# Nanobody mutations against a RelE/ParE family toxin

The target is a type II toxin-antitoxin system RelE/ParE family toxin from the Rhizobium/Agrobacterium group.

Target sequence: MKKVRVSTMAADYIRSERGYLTKFSIAAARELSRKLRNAQMLLRRHPEAGKVKPGSGGVRVLIVPPYVIEYEVHPDEIMILVIRHGRQEERHEEDEDWFED

Starting nanobody, numbered sequentially along the chain: QVQLQESGGGLVQAGGSLRLSCAGSGRTSDLYIMAWFRQAPGKEREFVSSIFLFFNITVYRDSVKGRFTIARDNAANAVYLQMNSLKPEDTAVYYCAAKDLPTRRSYWGQGTQVTVSS

Folding the sequences together gives this model.
Amino acid sequence: MKKVRVSTMAADYIRSERGYLTKFSIAAARELSRKLRNAQMLLRRHPEAGKVKPGSGGVRVLIVPPYVIEYEVHPDEIMILVIRHGRQEERHEEDEDWFED
Amino acid sequence: QVQLQESGGGLVQAGGSLRLSCAGSGRTSDLYIMAWFRQAPGKEREFVSSIFLFFNITVYRDSVKGRFTIARDNAANAVYLQMNSLKPEDTAVYYCAAKDLPTRRSYWGQGTQVTVSS
Repeated sequence: MKKVRVSTMAADYIRSERGYLTKFSIAAARELSRKLRNAQMLLRRHPEAGKVKPGSGGVRVLIVPPYVIEYEVHPDEIMILVIRHGRQEERHEEDEDWFED
Repeated sequence: QVQLQESGGGLVQAGGSLRLSCAGSGRTSDLYIMAWFRQAPGKEREFVSSIFLFFNITVYRDSVKGRFTIARDNAANAVYLQMNSLKPEDTAVYYCAAKDLPTRRSYWGQGTQVTVSS
């Protein structure tokens, strides 16, 4: 089975998302980690589970709702390039935080 | 933009039950948390319950645990709050709220009155 490597950009995204979810529920943050771990195991078993992104030179896209994983399949490894939301928009930092304090 | 519409409020005797519903319209596909808050006259708005739509994780205020249940209704693109064993202390305006995952923006409904008589 191929190793799965995670880019710095994707690792930073995961860290940020876990931090945000933890503000609402530790269980939710753990579920994020579980979903992403299961996705990595799927890619090790089935490197071509994601669809090829047209015009990308071989980048594949795996949907793990609400997230999208963009990755490449190399001879010895799977490289996760980007993890993002399905819809990309600028974050609204001034919004009310429900669980302040 | 997302609009939220609450329904199901009313008058009920102590010990009774009500089901509140919150229907979302607009761009609802990226909502990741939906929640109920309540506000009694002269008091601050307080958290009641929330559900993480993609994780099926629920959170409850301690005073409502075991009495209230939040759940998703995919058929109506809605979330509901089943309120059992109601007490006069549960009397409040109940608000539906939602957060958009990509933007982390919050949306609020206009509220529905729940009155529990003793």

Every structure and every effect on binding described here was computed, and none was measured.

## 1. Lys99→Ile

With Lys99→Ile, predicted affinity was neither raised nor lowered, and the starting design was kept. In CDR3, lysine had packed against the target's Phe24 and Trp98 and hydrogen-bonded to its Glu96 backbone. Isoleucine kept only the packing, while binder Tyr32 gained hydrogen bonds to target Glu17 and Tyr67. The positive charge appeared dispensable.

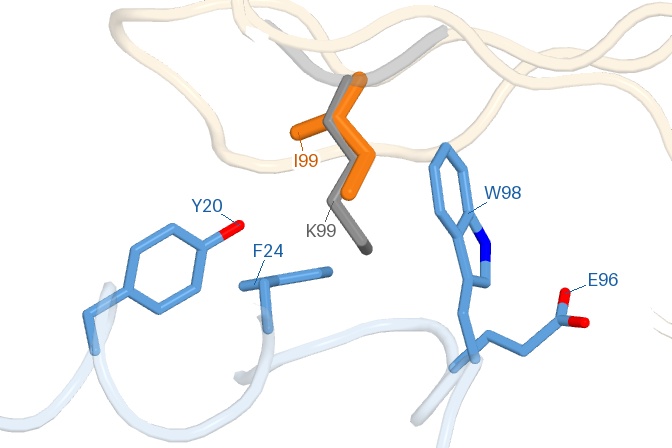
Lys99→Ile near target Tyr20, Phe24, Glu96 and Trp98, with the old side chain gray, the new one orange and target residues blue. Throughout, dashed lines are the polar contacts of just the one model drawn; the text follows the consensus of the predictions, so the two can differ.

## 2. Phe54→Tyr

The Phe54→Tyr mutant was modelled as equivalent to the best design so far and was not adopted. Either ring at this CDR2 position lay against the target's Pro65 and Pro66, so the hydroxyl seemed to add little. Elsewhere, binder Thr103 lost a backbone hydrogen bond to target His92.

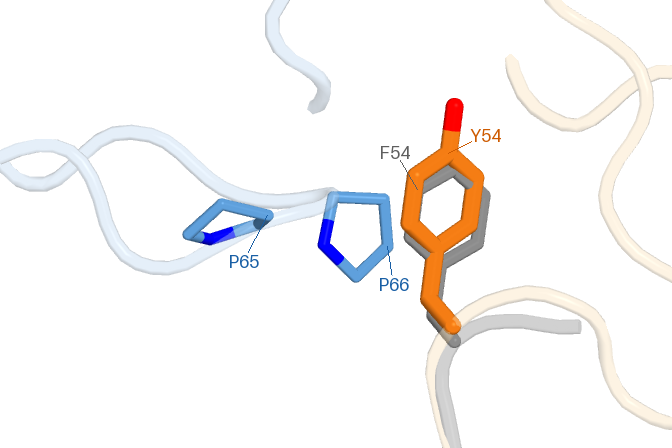
Phe54→Tyr beside target Pro65 and Pro66.

## 3. Pro102→His

For Pro102→His, the computed verdict was an equivalent binder, and proline stayed. This CDR3 residue had rested on the target's Arg87, and histidine reached His85 as well. The extra contact brought no evident benefit.

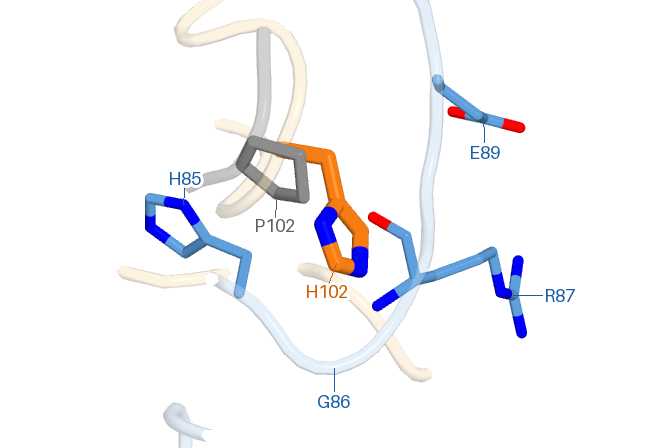
Pro102→His near target His85, Gly86, Arg87 and Glu89.

## 4. Arg104→Asn

The predicted outcome of Arg104→Asn was a large loss of binding. The CDR3 arginine had formed a salt bridge with the target's Glu17 and packed against Tyr20 and Arg91, despite sharing the latter's charge. The mutant could not be placed reliably on the target. Short, neutral asparagine probably lacked both the reach and the charge this site needed.

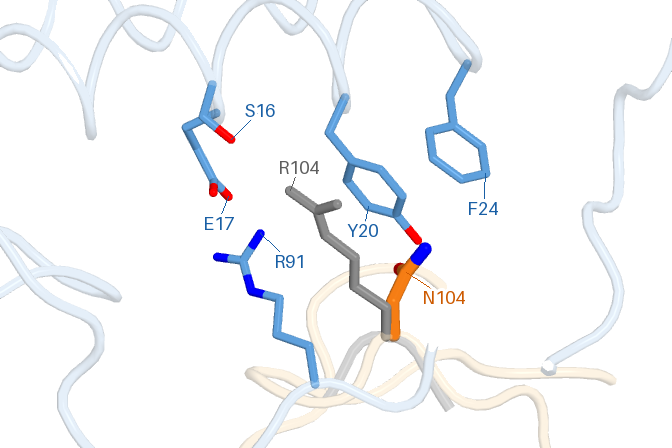
Arg104→Asn laid onto the earlier design's pose, near target Glu17, Tyr20 and Arg91.

## 5. Phe55→Lys

With Phe55→Lys, predicted binding deteriorated sharply. The CDR2 phenylalanine had sat against Leu21, Glu31, Leu32 and Lys35 on the target's helical surface, and no dependable pose emerged without it. Lysine would put a charge beside the leucines and near another lysine, probably a poor exchange for a broad nonpolar ring.

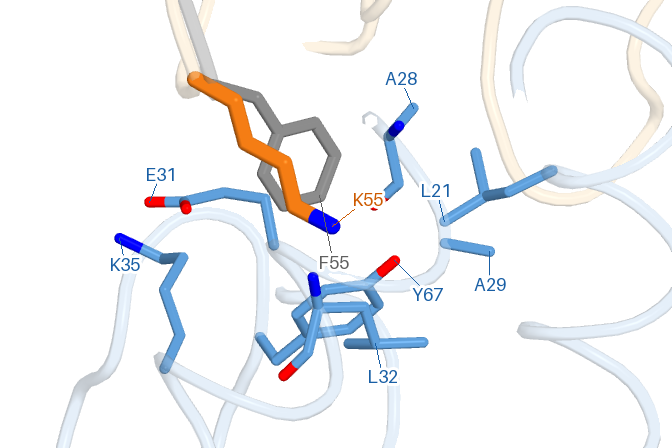
Phe55→Lys laid onto the earlier design's pose, near target Leu21, Glu31, Leu32 and Lys35.

## 6. Phe55→Met + Ala97→Val

Phe55→Met + Ala97→Val lowered predicted affinity relative to the best design so far. Methionine removed the same ring while staying nonpolar, and valine added bulk where the CDR3 alanine had met the target's Trp98. The mutant's placement was uncertain, and either mutation could have been responsible.

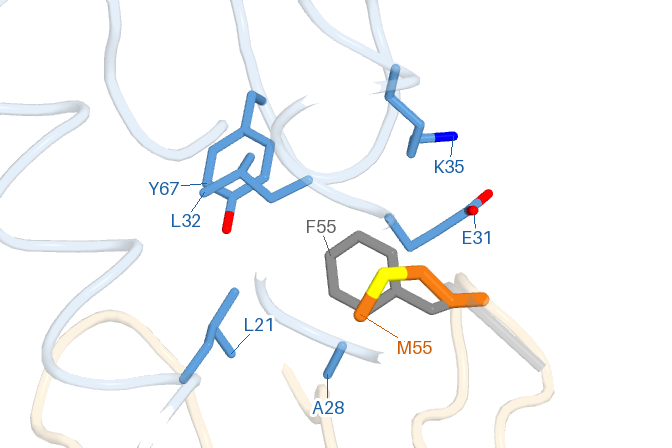
Phe55→Met laid onto the earlier design's pose, near target Leu21, Glu31, Leu32 and Lys35.

## 7. Ala35→Leu

The Ala35→Leu mutant was predicted to be a severely compromised binder. The CDR1 alanine had packed against the target's Trp98, whereas the mutant had no reliable pose. Leucine's branched shape may have fitted badly beside the tryptophan ring.

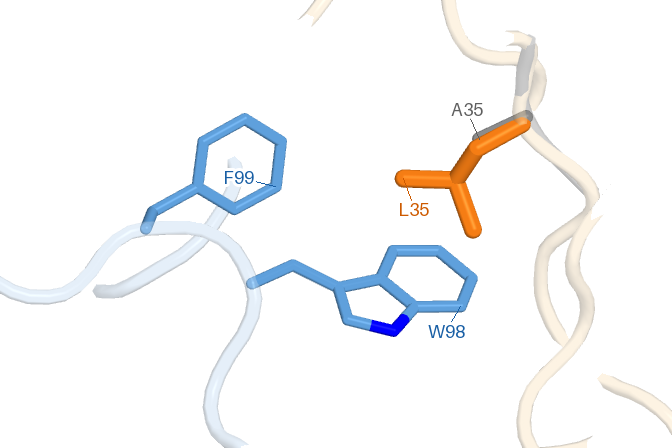
Ala35→Leu laid onto the earlier design's pose, near target Trp98 and Phe99.

## 8. Leu101→Asn + Ser106→Val

For Leu101→Asn + Ser106→Val, the computed verdict was a greatly impaired binder. In CDR3, leucine had contacted the target's Pro66 and His85, and serine had both packed against and hydrogen-bonded to its Trp98. Valine has no hydroxyl for that bond, but with both residues changed and no trustworthy pose, the cause remained open.

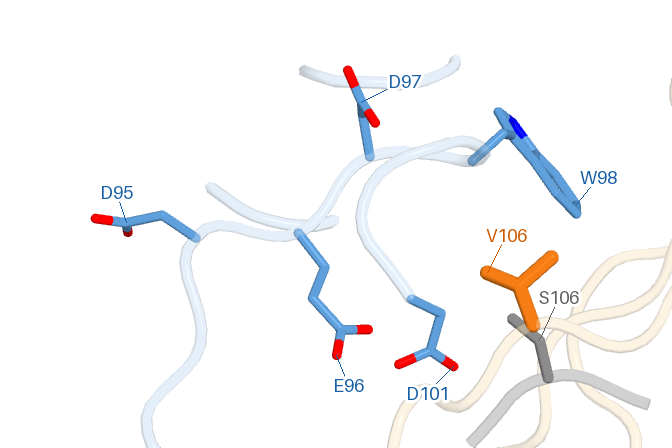
Ser106→Val near target Asp95, Glu96, Asp97 and Trp98.

## 9. Leu101→Gly

The predicted outcome of Leu101→Gly was an improvement, and this mutant became the best design so far. Glycine gave up leucine's packing on the target's Pro66 and His85, only grazing the latter. Contacts with the target's tail shifted: its Phe99 moved from binder Phe47 to Phe37 and Arg45, and its Asp97 backbone gained a hydrogen bond from binder Lys99. Binder Ser106 lost its hydrogen bond to target Trp98. A smaller, more flexible residue may have let CDR3 settle better.

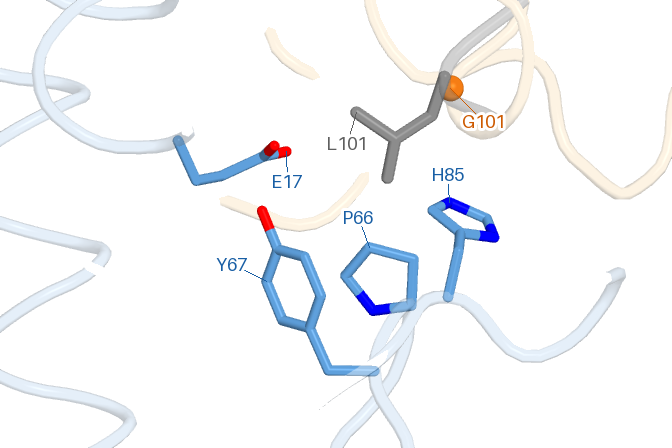
Leu101→Gly near target Glu17, Pro66, Tyr67 and His85.

## 10. Lys99→Ile + Pro102→Gly

With Lys99→Ile + Pro102→Gly, predicted binding improved again, and both mutations were carried forward. Isoleucine kept the packing on target Phe24 and Trp98 but dropped lysine's hydrogen bonds to the target backbone at Asp95 and Asp97. Glycine only brushed the target's His85 and Arg87, where proline had packed, and binder Arg45 and Trp108 lost contact with target Phe99.

These losses did not explain the gain. Lys99→Ile alone had been neutral, but that was before the binder had Gly101, so neither mutation could be credited separately.

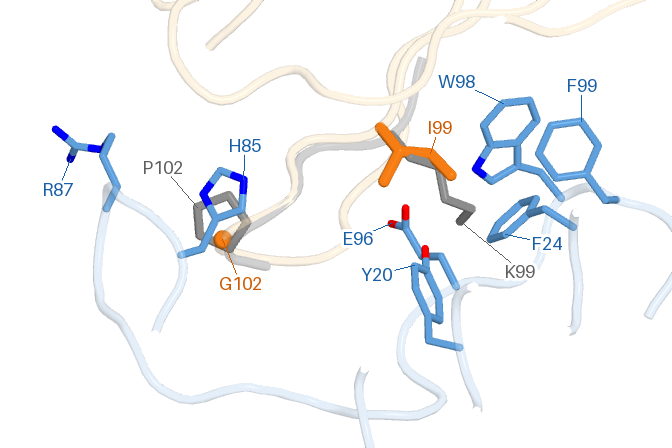
Lys99→Ile + Pro102→Gly near target Phe24, His85, Arg87 and Trp98.

## 11. Phe54→Met

Phe54→Met greatly lowered predicted affinity relative to the best design so far. Methionine still touched the target's Pro65 and Pro66, but the hydrogen bond from this position's backbone to target Lys35 disappeared, as did one from binder Arg104 to target Ser16. Since tyrosine had been tolerated, a flat aromatic face against the prolines probably mattered.

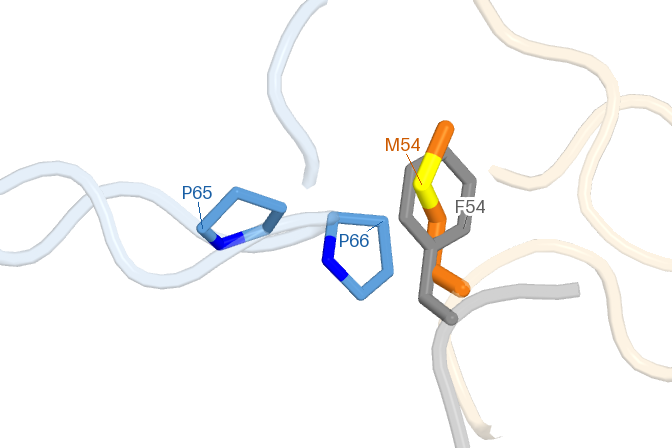
Phe54→Met beside target Pro65 and Pro66.

## 12. Tyr32→Arg

The Tyr32→Arg mutant was modelled as a weaker binder and was set aside. The CDR1 tyrosine had hydrogen-bonded to the target's Glu17 and packed against Leu21. Arginine made a salt bridge with Glu17 and leaned on Tyr20 instead, while binder Ile57 lost contact with target Glu31. The charge pair apparently did not make up for the lost packing.

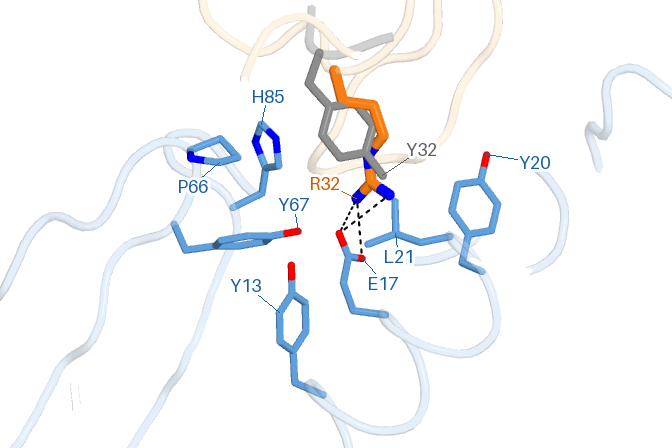
Tyr32→Arg near target Glu17, Tyr20 and Leu21.

## 13. Tyr32→Asn + Gly101→His

For Tyr32→Asn + Gly101→His, the computed verdict was a badly impaired binder, with no convincing pose. Asparagine removed the tyrosine that had bridged target Glu17 and Leu21. Histidine restored bulk where the glycine's backbone had hydrogen-bonded to target Arg91. Earlier mutants made either change a plausible cause.

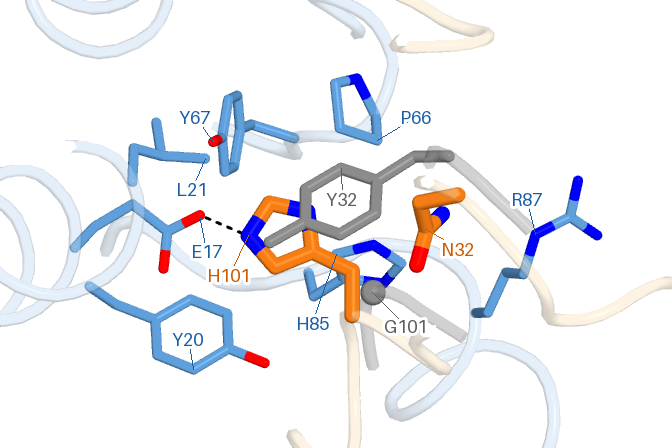
Tyr32→Asn + Gly101→His near target Glu17, Leu21, His85 and Arg87.

## 14. Phe54→Ile + Ala98→Val

The predicted outcome of Phe54→Ile + Ala98→Val was a large loss. Isoleucine kept contact with the target's Pro66 but lost Pro65 and the backbone hydrogen bond to Lys35. Binder Phe55 and Ile57 also came away from target Tyr67 and Glu31, respectively. The CDR3 valine, like alanine before it, scarcely reached target Trp98. The result fitted a need for a ring at binder position 54, though valine could have contributed.

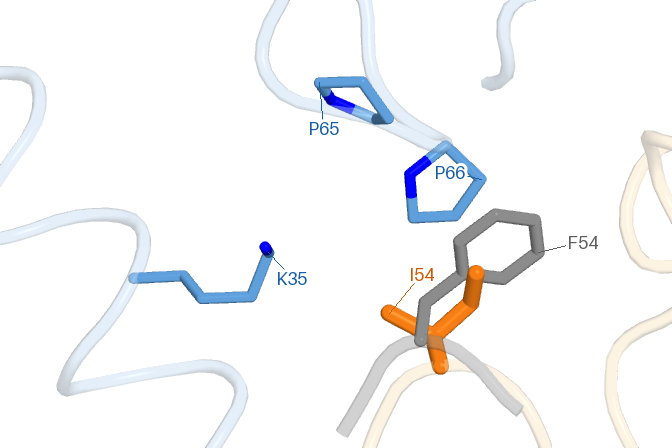
Phe54→Ile near target Lys35, Pro65 and Pro66.

## 15. Phe52→Gln + Phe55→Leu

With Phe52→Gln + Phe55→Leu, predicted binding fell steeply, and the mutant could not be positioned with confidence. In CDR2, Phe52 had covered the target's Leu21, Phe24, Ser25 and Ala28, while Phe55 had met its Leu21, Ala28, Glu31, Lys35 and Tyr67. A polar amide and a smaller aliphatic group probably covered this patch poorly, although their effects were not separated.

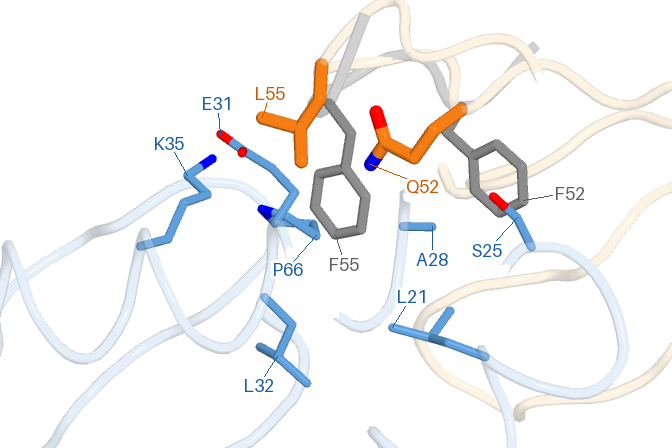
Phe52→Gln + Phe55→Leu near target Leu21, Ser25, Ala28, Glu31 and Lys35.

## 16. Ala35→Met

Ala35→Met raised predicted affinity, and the mutant became the best design so far. Methionine kept alanine's contact with the target's Trp98 and extended to Phe24. Its flexible, unbranched chain may have entered a space that leucine could not, although leucine had been tried before CDR3 changed.

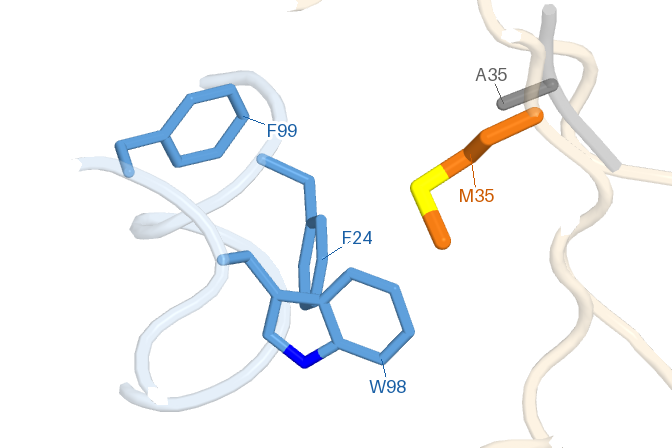
Ala35→Met near target Phe24, Trp98 and Phe99.

## 17. Asp30→Gln

The Asp30→Gln mutant was modelled as equivalent to the best design so far, so aspartate stayed. Both CDR1 side chains packed against the target's His85 and Arg87. Glutamine traded the salt bridge with Arg87 for a hydrogen bond to its backbone, suggesting that a neutral polar group could serve here too.

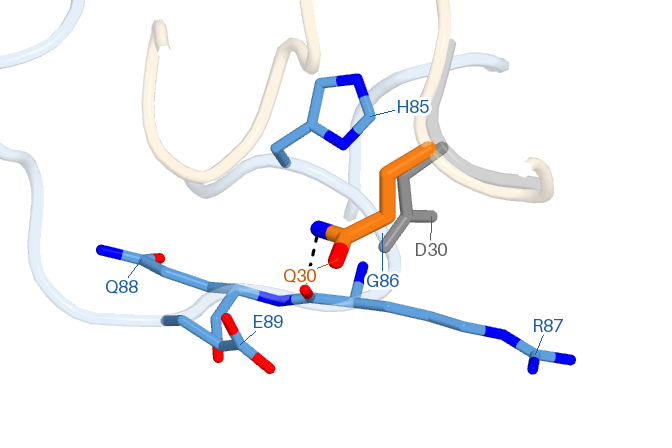
Asp30→Gln near target His85, Gly86, Arg87 and Gln88.

## 18. Phe52→Trp

For Phe52→Trp, the computed verdict was a greatly impaired binder. Tryptophan still met the target's Leu21, Phe24 and Ala28 but lost Ser25. Binder Ile33 and Met35 both left target Phe24, and binder Tyr32 gained packing on target Tyr20 while losing its hydrogen bond to Glu17. The larger ring probably disturbed the fit of neighbouring CDR1.

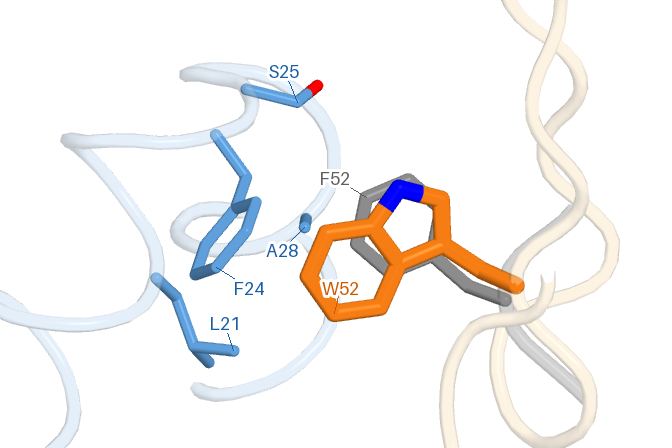
Phe52→Trp near target Leu21, Phe24, Ser25 and Ala28.

## The final design and what the target wants

The best design overall was mutant 16, carrying Ala35→Met + Lys99→Ile + Leu101→Gly + Pro102→Gly. It was predicted to bind far better than the starting nanobody, and its interface was modelled with confidence.

Final sequence: QVQLQESGGGLVQAGGSLRLSCAGSGRTSDLYIMMWFRQAPGKEREFVSSIFLFFNITVYRDSVKGRFTIARDNAANAVYLQMNSLKPEDTAVYYCAAIDGGTRRSYWGQGTQVTVSS

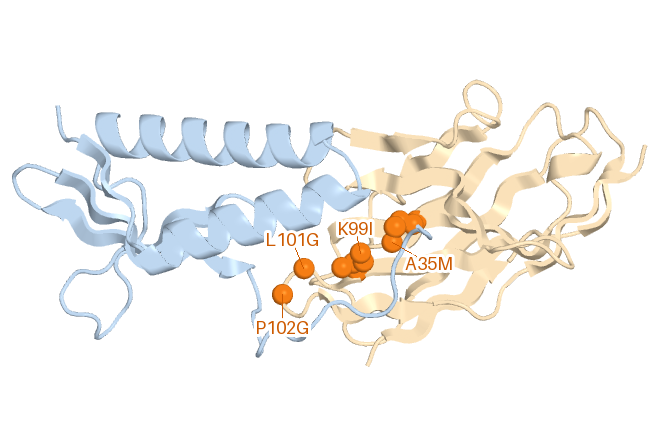
The final complex, with the target pale blue, the binder pale orange and side chains that differ from the start as orange spheres.

The predictions favored nonpolar cover for the target's Phe24 and Trp98, supplied by binder Met35 and Ile99, with framework Phe37 and Trp108 also on the tryptophan. In CDR2, they favored phenylalanine at 52 and 55 against the surface around target Leu21 and Ala28, and phenylalanine or tyrosine at 54 against target Pro65 and Pro66.

The target's Glu17 was best served by binder Tyr32 and the long, positive Arg104. Binder position 30 accepted aspartate or glutamine beside target Arg87. In CDR3, glycine was favored at 101, and at 102 in combination with Ile99.

The predictions argued against leucine at binder position 35, tryptophan at 52, arginine at 32 and a short neutral residue at 104. Above all, they argued against removing the CDR2 aromatic rings, since every mutant that did so was predicted to bind less well.